The target was a fibronectin type-III domain-containing protein from Desulfatibacillum, possibly a single domain of it.

Target sequence: MPGMRQYFICTLALILAFSIGCGKKGPPRAPHTQPPAPACGLEAEMLEDSRVRLTWNQAGCVAGGKVDGFAVFMAREKLDKEACKNCPMNFQRIATVHVGKFNPWQTQSDKAVHMTPVLEGFRYIFKVTAFGPGGEAQDSERVSVEAIPAAP

Starting minibinder sequence: QLFGDNDGLLSMFFPVLSPNGEIIFSKEVEFELKKGMSEEEVEKLFKKAEEEVLKAARKALKKKGYSEEVIKAKEKDIRQEFKEVLEAVKRNLQ

The two are predicted to dock like this:
Amino acid sequence: MPGMRQYFICTLALILAFSIGCGKKGPPRAPHTQPPAPACGLEAEMLEDSRVRLTWNQAGCVAGGKVDGFAVFMAREKLDKEACKNCPMNFQRIATVHVGKFNPWQTQSDKAVHMTPVLEGFRYIFKVTAFGPGGEAQDSERVSVEAIPAAP
Amino acid sequence: QLFGDNDGLLSMFFPVLSPNGEIIFSKEVEFELKKGMSEEEVEKLFKKAEEEVLKAARKALKKKGYSEEVIKAKEKDIRQEFKEVLEAVKRNLQ
């Protein structure tokens, strides 16, 4: 009869085989766990104190996966530079806006809002990316606003 | 109903722009705001966060070689942003 080592080795191999064969077992991520729809209705408004108010539809304009929040991105270029829609830009994430969490500028539950300071003399370009359990949406359309220097 | 029955999570980014309009410092601050917090409790949270952001900003701007005049201007901008957000939060807590 094989010794204790023989049983241990066989038992260990069997355990390893089960472990290896157990692939990724999380609940099946059914096809219905899809990314959110792209954020829509993004608008930028320059305010009088060198701030920009961004607003967009929080519920989306088309059906999509669940939305947990939005990443807000900003890029800038000097006003004396030729405007270029859809050019590559150095976007930086400037905010995360969570659905169902406190937002001191929000007055309607279906209209997301973010406020950011800007400098005069630049064109600012914004986009917003919804995210949720199904991953990240495609980016919103870009919007731009020009921060025109006020006369001294 | 912006602040229903759930506790709030407020994310604030403090991008500091150079004179050329580049982001030269940014710090995210998250606040857990609870229904029923007094204005005094909220003010204390904001003051603590403001001090942390100001300290980090000053350190980063000094390391990048900005003058004291520029640093003080940027600190003023940060304080103003905290003031404006705090006022908005207080309107929604009452």

All structures and effects on binding were computed from a model's assessment of the interface, and none was measured.

## Mutant 1

The mutations p.Ser18Thr + p.Gly21Pro + p.Asp77Asn altered two loop positions and the second helix of the starting binder, which could not be placed reliably on the target. With them, the binder was predicted to bind better, and they were kept. The backbone of Thr18 hydrogen-bonded to target Arg76, Pro21 grazed target Arg76 and Phe122, and Asn77 found no steady partner. A stiffer loop may have helped, although no mutation could be credited individually.

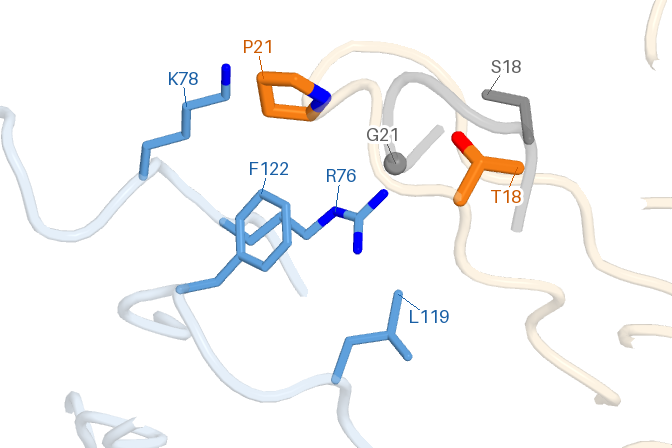
Mutations p.Gly21Pro and p.Ser18Thr near target Arg76 and Phe122, with old side chains gray, new ones orange and target residues blue. Only one of the repeated predictions is pictured each time, with dashes for its possible hydrogen bonds; only those that persist from model to model count as bonds in the text.

## Mutant 2

In the second helix, p.Val85Ala shortened a side chain resting against target Trp105. The prediction placed it below the best design so far. The binder's position became uncertain, suggesting that alanine offered the tryptophan too little nonpolar surface.

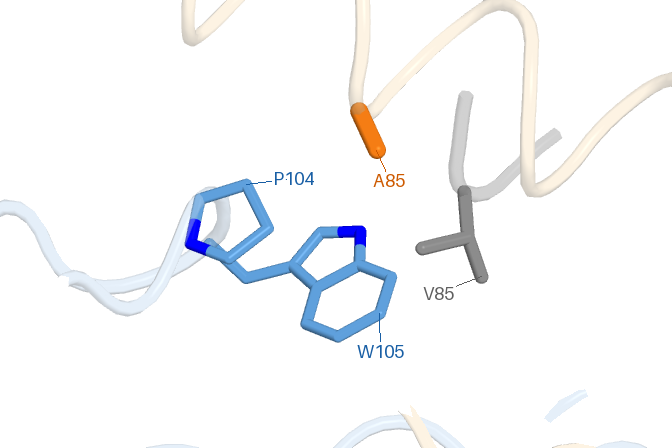
Mutation p.Val85Ala beside target Pro104 and Trp105.

## Mutant 3

The combination p.Phe3Asn + p.Leu9Asn + p.Glu81Lys replaced binder residues touching target Phe102, Lys101 and Pro117, respectively; Glu81 also formed a salt bridge with target Arg51. It weakened the predicted association, and no dependable binding mode remained. Lost hydrophobic contact or a positive charge facing Arg51 could have been responsible.

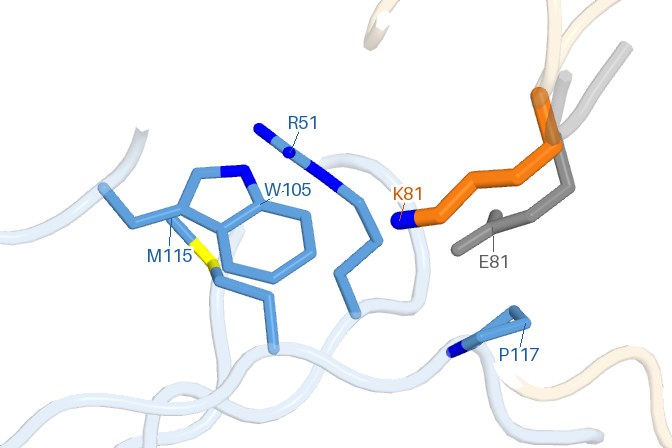
Mutation p.Glu81Lys with target Arg51 and Pro117.

## Mutant 4

The loop mutation p.Pro19Asp replaced a proline at the fringe of target Lys78, Leu119 and Phe122. This mutant performed better in prediction than the best design so far and succeeded it. Asp19 brushed the same residues, while the binder shifted and its Leu17 left target Leu119. These contacts did not explain the gain.

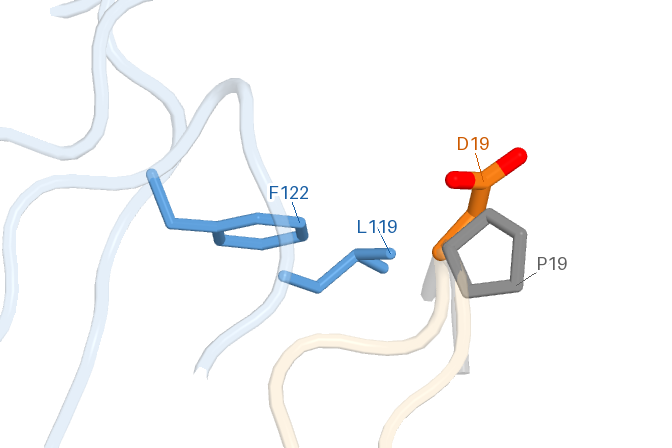
Mutation p.Pro19Asp near target Leu119 and Phe122.

## Mutant 5

The mutation p.Val85Ala was revisited with Asp19 present, the valine still lying against target Trp105. It appeared to leave predicted affinity lower. The binder moved and Ala85 had no lasting contact. Binder Pro15 and Leu17 reached target Pro117 and Leu119, apparently without making up for the loss at Trp105.

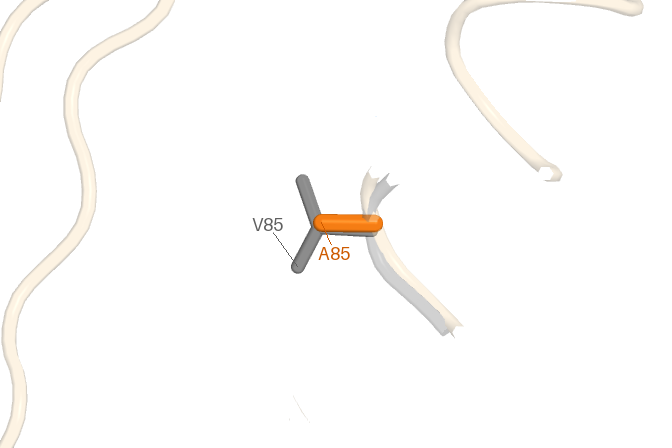
Mutation p.Val85Ala, with the old binder laid onto the new pose and no target residue close enough to draw.

## Mutant 6

Before p.Leu2Tyr + p.Leu10Met + p.Glu22Asn, binder Leu2 touched target Gln106, Leu10 in the first strand covered target Phe102 and Pro104, and Glu22 skimmed target Arg76, Asn90 and Gln92. The mutant was predicted to bind better and was carried forward. Tyr2 met Phe102, Met10 and Asn22 retained their predecessors' partners, and binder Pro21 left target Phe122. Fuller coverage of the Phe102 ring was one possible explanation.

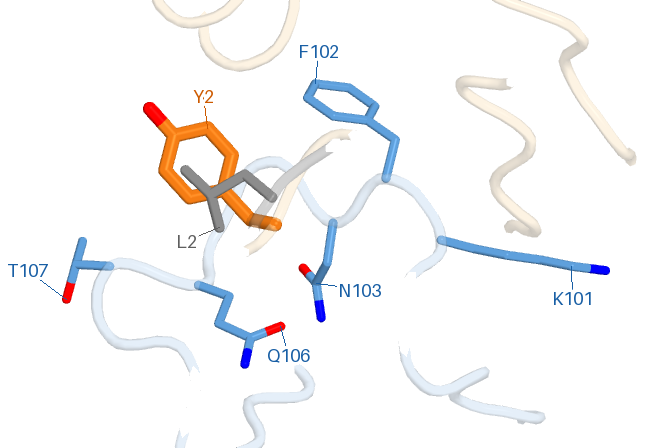
Mutation p.Leu2Tyr near target Phe102 and Gln106.

## Mutant 7

The loop mutations p.Phe13Tyr + p.Ile23His + p.Leu33Gly replaced Phe13, lying on target Ile94, Ala95 and Thr96; Ile23, touching target Met74 and backbone-bonded to Gln92; and Leu33, touching target Phe102. With these changes, binding was expected to be worse. Tyr13 added a hydrogen bond to Thr96, but His23 traded the old contacts for a backbone bond to target Arg76, and Gly33 lost touch. Binder Leu9 also lost its backbone bond to Phe102. The forfeited packing probably outweighed the gains.

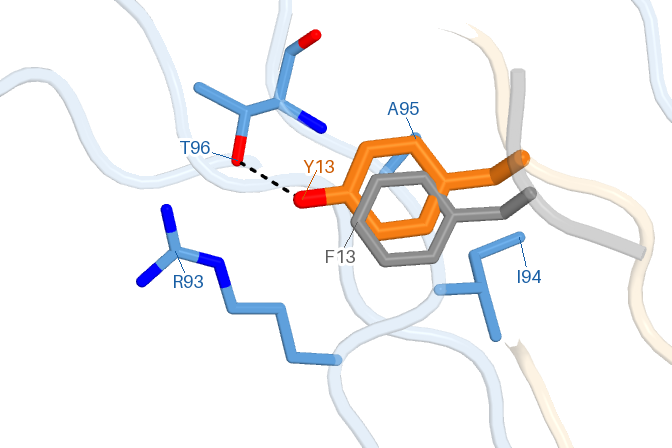
Mutation p.Phe13Tyr beside target Ile94, Ala95 and Thr96.

## Mutant 8

The set p.Leu17Met + p.Thr18Ser + p.Asn22Asp altered the binder loop facing target Arg76. Leu17 had rested on Arg76 and target Val118, Thr18 had bonded to Arg76 through its backbone, and Asn22 had made only glancing contacts. The model placed this mutant far below the best design so far. The binder shifted and Met17 met target Leu119 instead, while the backbones of Ser18 and Asp22 bonded to Arg76. The loop's shape may have mattered more than those bonds.

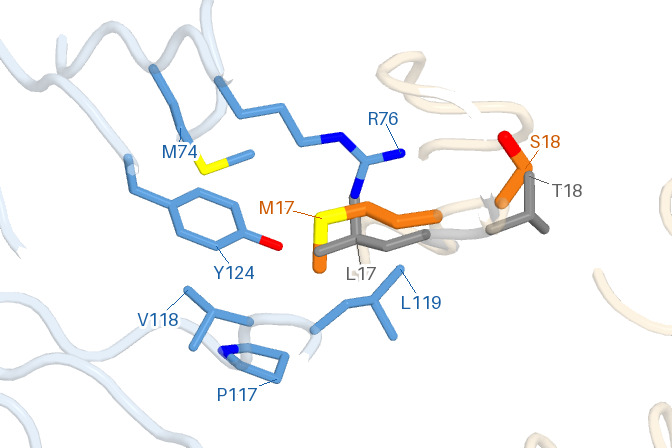
Mutations p.Leu17Met and p.Thr18Ser near target Arg76, Val118 and Leu119.

## Mutant 9

In p.Gly4Ser + p.Leu9Ile + p.Leu17Gln, the original Gly4 had no stable partner, Leu9 touched target Lys101 and paired backbones with Phe102, and Leu17 lay on target Arg76 and Val118. The computed association weakened. Ser4 remained unengaged, and Ile9 kept Lys101 but lost the pairing. Gln17 touched target Arg76 and Leu119 and hydrogen-bonded to Arg76, Tyr124 and the Pro117 backbone, perhaps too little to repay the cost of shielding an amide from water.

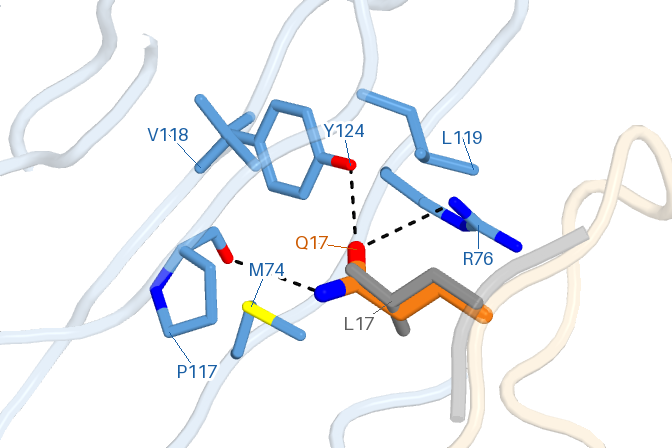
Mutation p.Leu17Gln among target Arg76, Pro117, Leu119 and Tyr124.

## Mutant 10

The mutations p.Met10Glu + p.Asn22Gln + p.Val89Phe replaced Met10 and Val89, both against target Phe102 and Pro104, and the peripheral Asn22. The mutant performed far worse in prediction than the best design so far. Glu10 touched target Lys101 and Phe102, bonding to the latter's backbone, and Gln22 bonded to target Asn90. However, neither Glu10 nor Phe89 reached Pro104, and the shifted binder lost its Leu9 contacts. Added charge and bulk likely suited this nonpolar patch poorly.

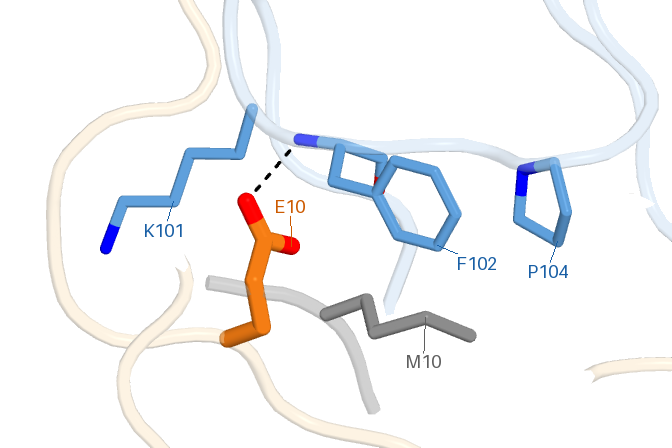
Mutation p.Met10Glu with target Lys101, Phe102 and Pro104.

## Mutant 11

Alone, p.Thr18Ser removed a methyl group from a residue whose backbone bonded to target Arg76. It seemed to leave predicted affinity far lower, and the binder could no longer be placed reliably. Threonine's branching may have held the loop in shape, and its loss could also have accounted for mutant 8.

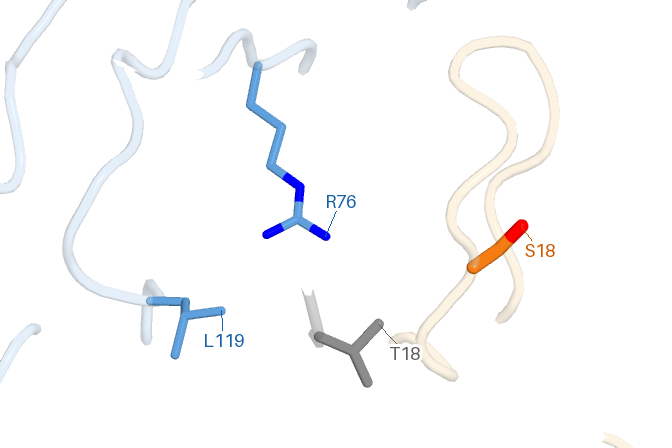
Mutation p.Thr18Ser laid onto the earlier design's pose, near target Arg76 and Leu119.

## Mutant 12

Before p.Gly8Ala + p.Met10Ala + p.Val85Asp, binder Gly8 grazed target Phe102, Met10 covered Phe102 and Pro104, and Val85 only brushed target Trp105. The mutant was predicted to bind worse. Both alanines touched Phe102 and Asp85 formed a salt bridge with target Arg51, but Ala10 fell short of Pro104. The charge pair may not have offset the lost nonpolar surface.

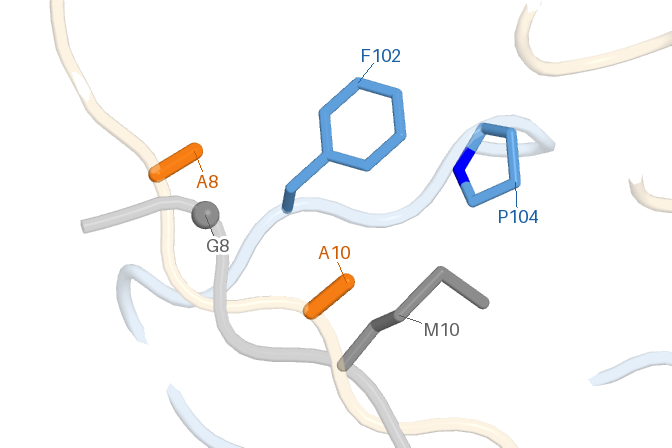
Mutations p.Met10Ala and p.Gly8Ala beside target Phe102 and Pro104.

## Mutant 13

In the second helix, p.Val89Gln replaced a valine nestled against target Phe102 and Pro104. With this change, binding was expected to be far worse. Gln89 retained only Phe102, and binder Ile23 lost target Met74 and Gln92. As phenylalanine had also missed Pro104, the position seemed to need a compact hydrophobic side chain.

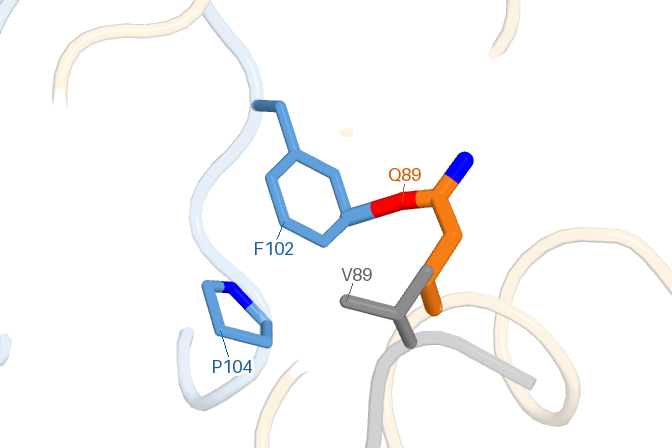
Mutation p.Val89Gln against target Phe102 and Pro104.

## Mutant 14

The set p.Phe13Gln + p.Ala60Val + p.Gln80Arg replaced the ring on target Ile94, Ala95 and Thr96 and two helical residues without steady partners. The prediction placed it above the best design so far, and it was adopted. Gln13 kept only Ala95, Val60 remained unengaged, and Arg80 grazed target Asp49. Binder Phe14 and Glu81 gained contact with target Pro117, and binder Glu84 no longer lay close to Asp49. Relief of that like-charge repulsion may have contributed.

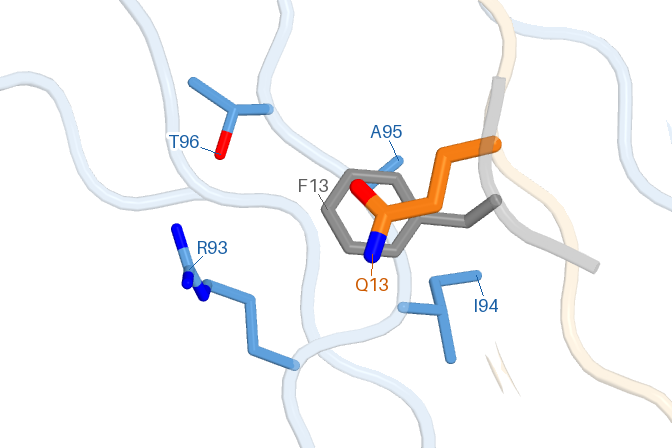
Mutation p.Phe13Gln beside target Ile94, Ala95 and Thr96.

## Mutant 15

In p.Ser11Pro + p.Ile24Leu + p.Glu81Asp, the original Ser11 skimmed target Thr96, His98 and Lys101, Ile24 had no stable partner, and Glu81 touched target Pro117 and formed a salt bridge with Arg51. The predicted association weakened greatly, leaving no credible binding mode. Proline may have distorted the first strand, or aspartate may have been too short for Arg51.

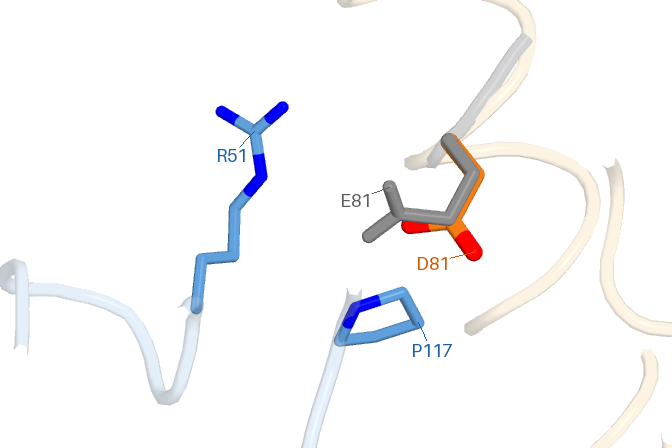
Mutation p.Glu81Asp laid onto the earlier design's pose, near target Arg51 and Pro117.

## What the predictions favored

Mutant 14 was the best design overall, incorporating the mutations of mutants 1, 4 and 6. Its interface was modelled with confidence, and it was predicted to bind far better than the starting design.

Final sequence: QYFGDNDGLMSMQFPVLTDNPNIIFSKEVEFELKKGMSEEEVEKLFKKAEEEVLKAARKVLKKKGYSEEVIKAKEKNIRREFKEVLEAVKRNLQ

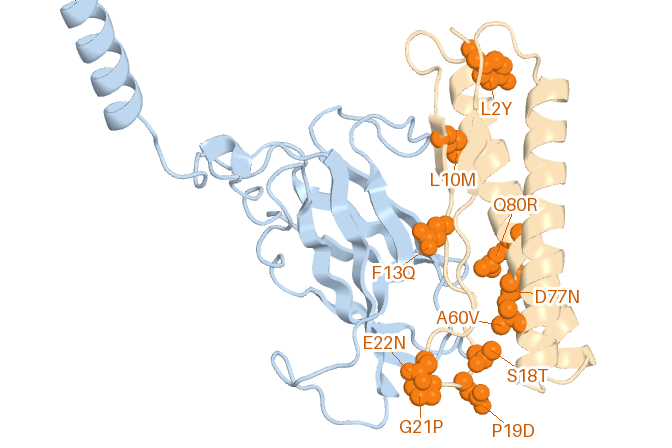
The final complex, with the target pale blue, the binder pale orange and side chains differing from the start as orange spheres.

The predictions favored nonpolar cover for target Phe102, Pro104 and Trp105, supplied by binder Phe3, Met10, Leu33, Ala88 and a compact Val89, with Leu9 pairing backbones with Phe102. Around target Met74 and Arg76, they favored hydrophobic Leu17 and Ile23, alongside backbone hydrogen bonds to Arg76 from a branched Thr18 and from Asn20. Acidic side chains suited the target's positive charges, with binder Glu81 and Glu84 meeting Arg51 and Glu30 meeting Lys101. Binder position 13 did not require an aromatic ring.

The clearest changes to avoid, each tested alone, were serine at binder position 18, glutamine at 89 and alanine at 85. Less certainly, the predictions disfavored replacing Glu81 or exchanging hydrophobic packing at positions 10, 17 and 23 for polar contacts.